# A minibinder against a VapC family toxin

The starting design is a 93-residue minibinder, modelled with its β-sheet and neighbouring loops lying against a type II toxin-antitoxin system VapC family toxin from Haladaptatus. The structures are computed, and every effect on binding described here comes from a calculated assessment of the interface, not from an experiment.

Target sequence: MSEQPQPLFIDTGAFFAWVNTRAGRHETAQSVFDALRCEAIPYQPLFTSRYVLSELVTLTSRKVNHKITADALQTIRRSESFNILPVGEGVFAAACDEFERYDDQQISFIDHTSTVLAHEYDIEHIFTFDRGFTTLGLTCGPADIHFSE

Starting binder sequence: MRARPISRYDGVVYKQFTVGDVILTISLYRRGDEEVADVRQYNVSADRPSSERFEVPVPESEDELEAILERLKRELGGAHEDEIEAVVREVLR

The binder's Ile23, Tyr42 and Val44 cover a largely hydrophobic patch formed by the target's Pro45, Phe47, Leu85 and Tyr121. The binder's first loop and strand reach the target's Glu39 and Glu80, while other sheet residues meet the target's N-terminal tail at Gln4 and Pro5.

Each candidate is made from, and compared with, the best design so far, called the template. All edits are in the binder.

## The sheet and its flanking loops

What happens when Arg2Ser, in the first loop, is combined with Tyr42His, in strand 4? The candidate ranks far lower. Ser2 loses the arginine's salt bridge to the target's Glu80. His42 still touches the target's Pro45, Phe47 and Tyr121 and adds a hydrogen bond to the Tyr121 backbone, but the binder's Tyr14 and Thr25 lose contacts. Either the missing charge or the smaller, more polar ring could be responsible.

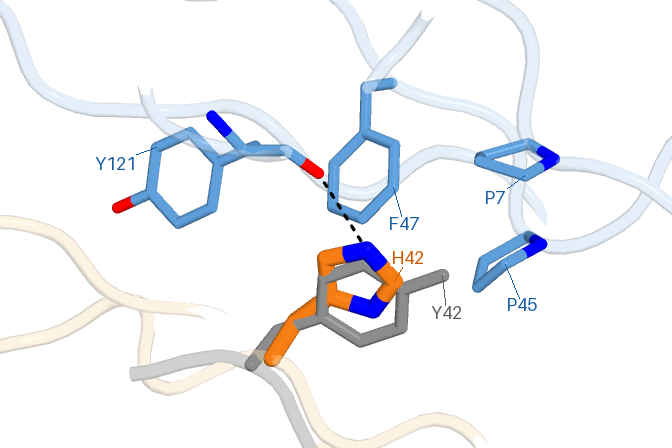
Tyr42His with the target's Pro7, Pro45, Phe47 and Tyr121; in close-ups the old side chain is gray, the new one orange and target residues blue. Throughout, dashed lines are the polar contacts of just the one model drawn; some don't hold up in repeat predictions, and the text doesn't count them.

Does Ala46Gln, in the loop after strand 4, make a difference? Its ranking is about the same, so the template stays. Glutamine rests against the target's Pro86 just as alanine does, which suggests that there is room for a longer side chain but little for it to gain.

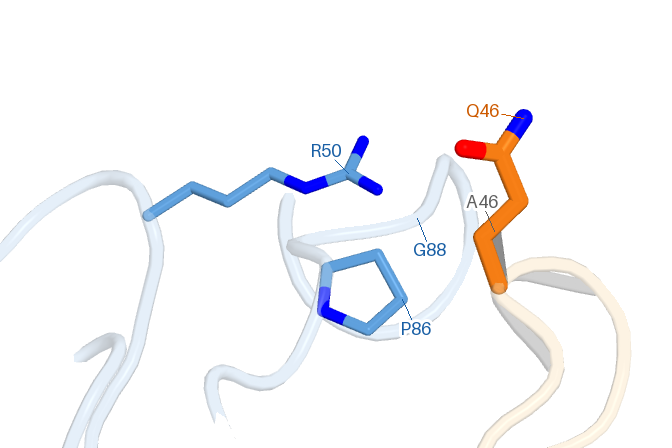
Ala46Gln with the target's Arg50, Pro86 and Gly88.

How does the sheet respond to Tyr9Ser in strand 1 with Tyr29Asp in strand 3? Predicted binding is essentially unchanged, and neither edit is kept. Ser9 gives up the ring's contacts with the target's Glu39 and Pro42, while Asp29 stays beside the target's Gln4 and also reaches Ser2. Both tyrosines may be dispensable, or one edit may offset the other.

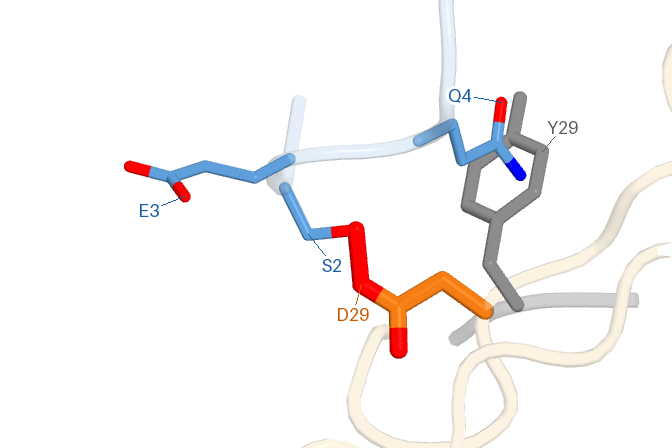
Tyr29Asp with the target's Ser2, Glu3 and Gln4.

What does Ile23Thr do in strand 3? It is predicted to impair binding. Isoleucine lies against the target's Phe47 and Asn83, whereas threonine only grazes Asn83. The shorter, more polar side chain probably leaves the phenylalanine ring without its greasy partner.

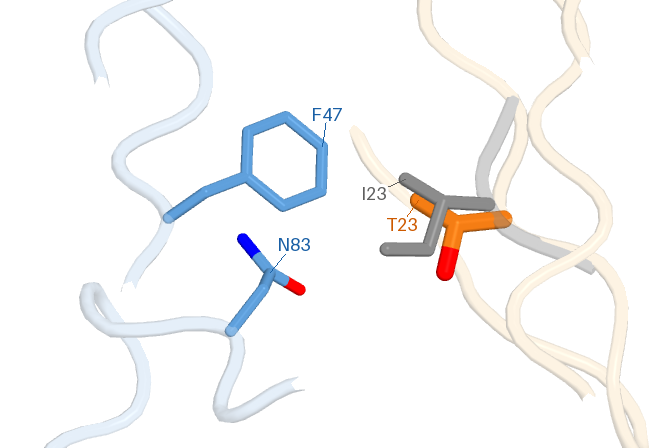
Ile23Thr with the target's Phe47 and Asn83.

And Arg4Thr in the first loop, together with Ser27Tyr in strand 3? This pair ranks lower. Thr4 loses both a salt bridge to the target's Glu39 and a hydrogen bond to its Gln44. Tyr27 retains serine's contact with the target's Pro5, adds Gln4 and hydrogen-bonds to the Glu3 backbone. Those gains may fail to repay the lost arginine, though the bulky ring could carry its own cost.

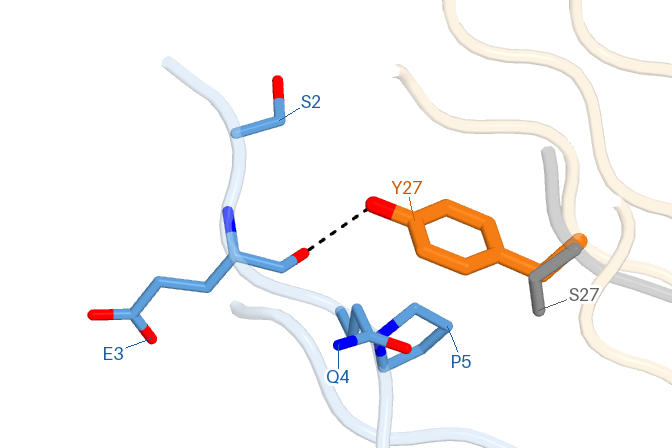
Ser27Tyr with the target's Ser2, Glu3, Gln4 and Pro5.

## Around the target's Phe47 and Tyr121

What comes of two glutamines, Ile23Gln in strand 3 and Asn43Gln in strand 4? The candidate falls far down the ranking, and the binder can no longer be placed reliably. In the template, Ile23 covers the target's Phe47 and Asn43 makes a backbone hydrogen bond to the target's Tyr121. A polar amide at 23 is a plausible culprit, given the threonine result, but Gln43 may contribute.

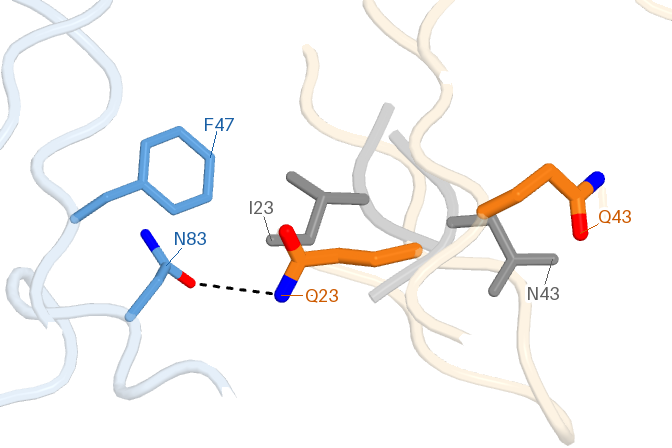
Ile23Gln and Asn43Gln, with the target's Phe47 and Asn83 drawn.

How do the adjacent loop edits Val44Pro and Ser45Thr fare? Together they are predicted to impair binding. Valine sits against the target's Leu85 and Tyr121, but proline meets Pro86 instead, and Thr45 loses serine's faint contacts. The binder's Asn43 also loses its backbone hydrogen bond. Proline's restricted backbone may reshape the loop, although its effect is not separated from threonine's.

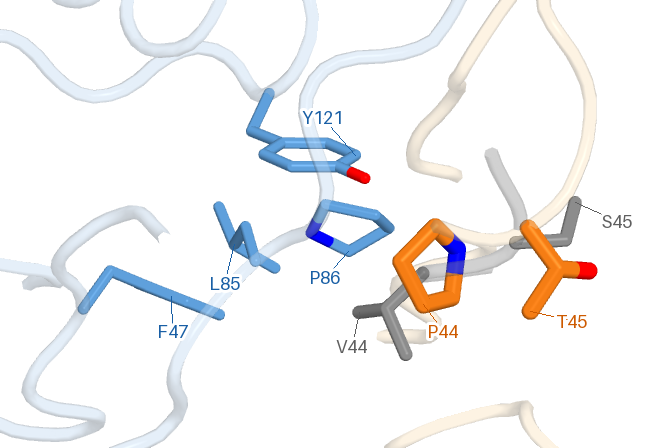
Val44Pro and Ser45Thr with the target's Phe47, Leu85, Pro86 and Tyr121.

What about two tyrosines in strand 3, Ile23Tyr and Ser27Tyr? They rank far lower, with no dependable model of the complex. The old side chains touch the target's Phe47 and Asn83, and its Pro5, respectively. Since Tyr27 appears in an earlier candidate that still docks, suspicion falls on position 23, where a large ring may not fit the space that suits isoleucine.

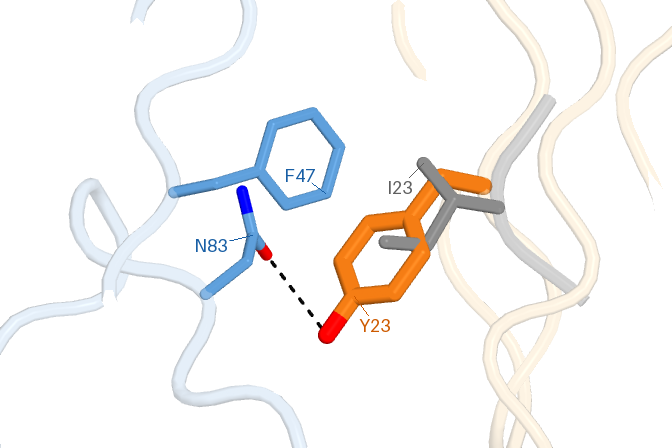
Ile23Tyr with the target's Phe47 and Asn83.

Does Pro49Ser, in the loop before strand 5, matter? Yes, it ranks lower. Proline leans on the target's Glu120 and Tyr121, while serine keeps only Tyr121. The proline ring likely supplies both nonpolar surface and a stiffer loop.

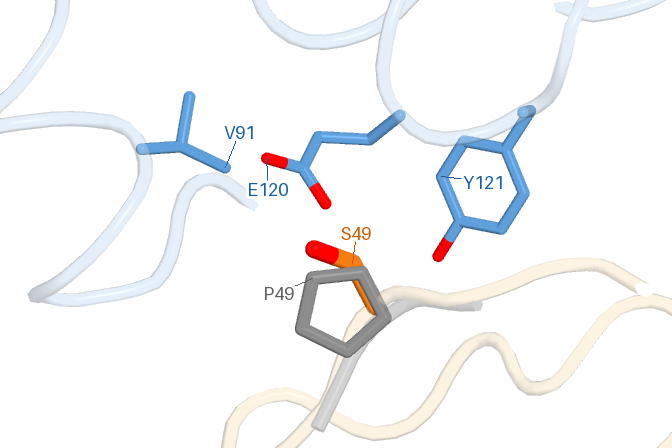
Pro49Ser with the target's Val91, Glu120 and Tyr121.

What is the effect of Tyr42Val on its own? It is predicted to impair binding severely, leaving the binder's placement uncertain. Tyrosine spans the target's Pro45, Phe47 and Tyr121, and valine is presumably too short to bridge them. With the histidine candidate also far down, this position appears to need a large aromatic side chain.

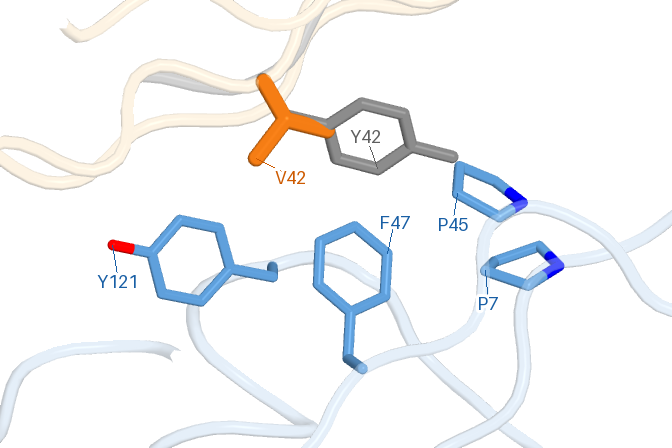
Tyr42Val with the target's Pro7, Pro45, Phe47 and Tyr121.

## Helix 2 and strands 3 to 5

Is Ala86Ser, in the binder's second helix, felt at the interface? The ranking hardly moves, and the template is retained. Neither side chain makes a lasting contact with the target, so the added hydroxyl has no evident partner there.

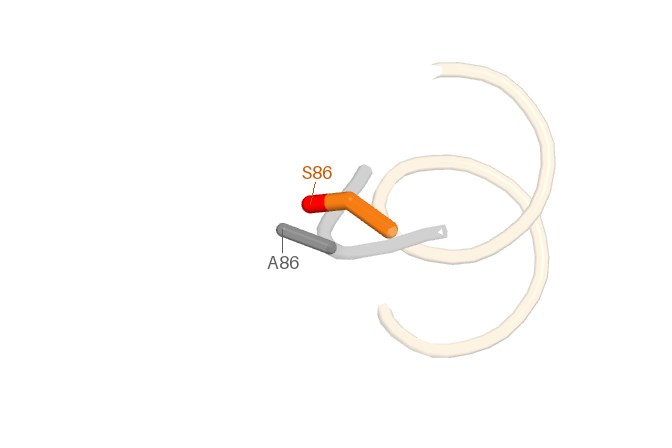
Ala86Ser, with no target residue near enough to draw.

What follows from Tyr29Phe, which removes a hydroxyl in strand 3? It is predicted to improve binding, and this candidate becomes the template. Both rings lie against the target's Gln4. Elsewhere, the binder's Tyr9 gains the target's Pro5 and Ile41, and Val12 gains Gln4, while Ser27, Pro49 and Arg53 each lose a contact. The hydroxyl seems unnecessary, but similar shifts accompany the neutral Ala46Gln, so the contacts do not clearly explain the gain.

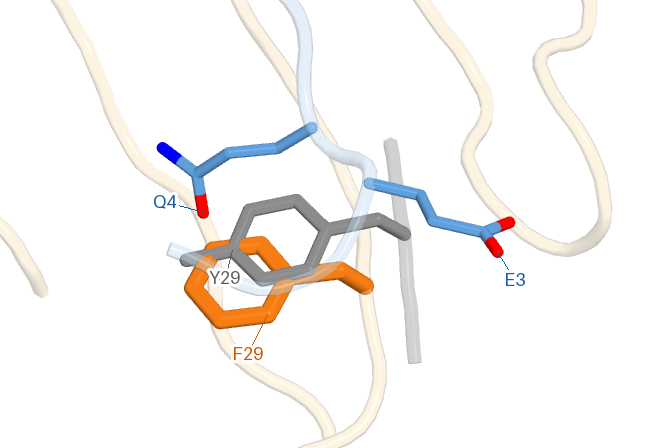
Tyr29Phe with the target's Glu3 and Gln4.

With Phe29 in place, how do Gln41Leu in strand 4 and Ser51Met in strand 5 perform? The pair ranks higher, and both edits join the template. In the Phe29 design, Ser51 touches the target's Tyr121 and hydrogen-bonds to its Glu120 backbone. Methionine trades that bond for a longer, nonpolar reach across Tyr121 and Asp122, and the binder's Pro49 regains Glu120. This packing is a plausible benefit. Position 41 has no stable target contact before or after, but leucine could help by supporting the sheet, so the credit cannot be divided.

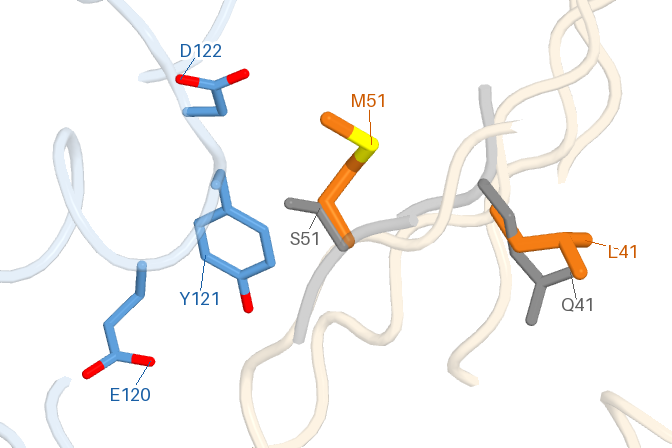
Ser51Met and Gln41Leu, with the target's Glu120, Tyr121 and Asp122 drawn.

## The binder's N-terminal segment and the loop after strand 4

What does Ile6Tyr bring to the first loop? The candidate ranks lower. Neither residue holds a contact with the target, yet the nearby binder residue Arg4 loses the hydrogen bonds it makes in this template to the target's Ser81 and Glu80 backbone. The effect may be indirect, through the shape of the loop.

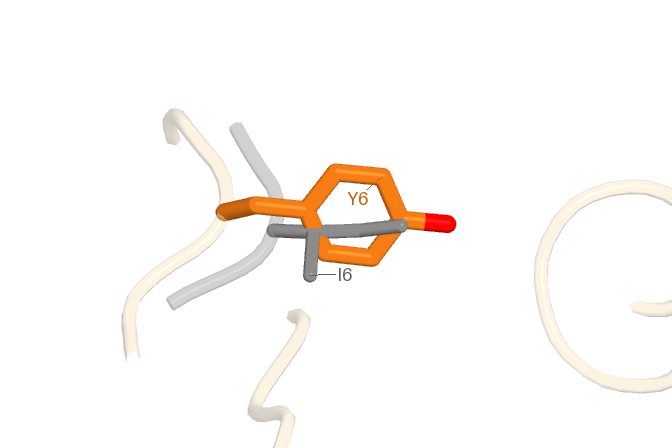
Ile6Tyr, with no target residue within drawing range.

How about Arg8Phe in strand 1 with the loop edit Val44Tyr? They are predicted to impair binding greatly. Position 8 makes no persistent target contact either way. Tyr44 leaves valine's place against the target's Leu85 and Tyr121, touches Pro86 and Leu117, and hydrogen-bonds to the backbone of Pro86 and Gly88. The binder shifts, and its Arg4 and Ser7 lose hydrogen bonds. An oversized ring at 44 may be displacing it, though Phe8 cannot be excluded.

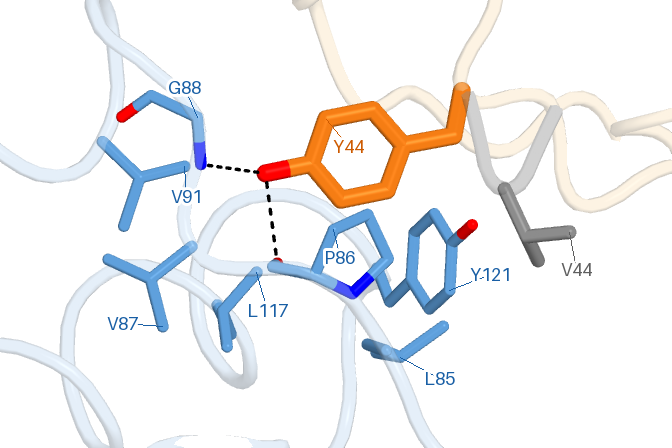
Val44Tyr with the target's Leu85, Pro86, Val87, Gly88, Val91, Leu117 and Tyr121.

What results from editing two loops with Arg4Tyr and Pro49Glu? The candidate ranks far lower and yields no trustworthy docked arrangement. It replaces both the arginine that bonds to the target's Glu80 and Ser81 and the proline beside its Glu120 and Tyr121. Glutamate at 49 might also be repelled by the target's Glu120 and Asp122. Either edit could account for the drop.

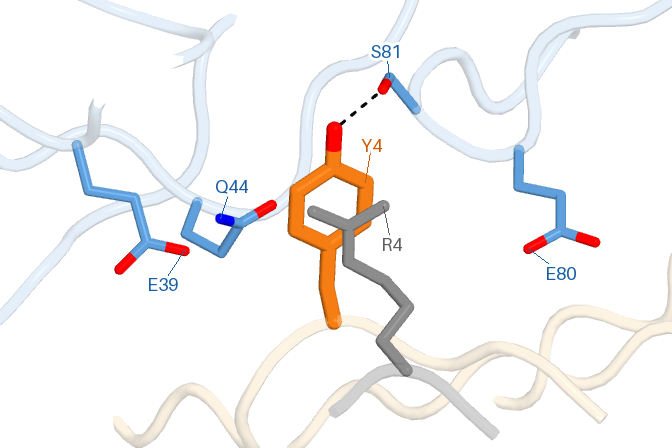
Arg4Tyr with the target's Glu39, Gln44, Glu80 and Ser81.

## What the target wants

The best design carries Tyr29Phe, Gln41Leu and Ser51Met. It ranks far higher than the starting design, and its interface is predicted with confidence.

Final binder sequence: MRARPISRYDGVVYKQFTVGDVILTISLFRRGDEEVADVRLYNVSADRPSMERFEVPVPESEDELEAILERLKRELGGAHEDEIEAVVREVLR

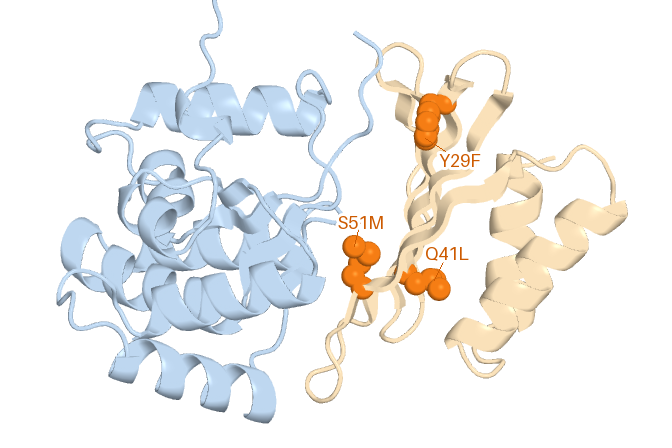
The final complex, with the target pale blue, the binder pale orange and side chains that differ from the start as orange spheres.

The predictions favor a closely fitted hydrophobic core on the binder: a large aromatic at 42 across the target's Pro45, Phe47 and Tyr121, isoleucine at 23 against Phe47, and compact valine at 44 against Leu85 and Tyr121. Around the target's Tyr121, they also favor proline at binder position 49, a preserved backbone hydrogen bond from Asn43, and methionine at 51, tested only alongside Leu41. Phenylalanine at 29 suits the target's tail. Arginine at 4 appears useful near the target's acidic Glu39 and Glu80, although it is never replaced alone.

The computed results argue against shrinking Tyr42, making position 23 polar or loosening Pro49. Tyrosine is disfavored at 6 and, on evidence from paired edits, at 23 and 44. Positions 46 and 86 tolerate the substitutions tried. New hydrogen bonds are no guarantee of better predicted binding, especially when established packing is lost along the way.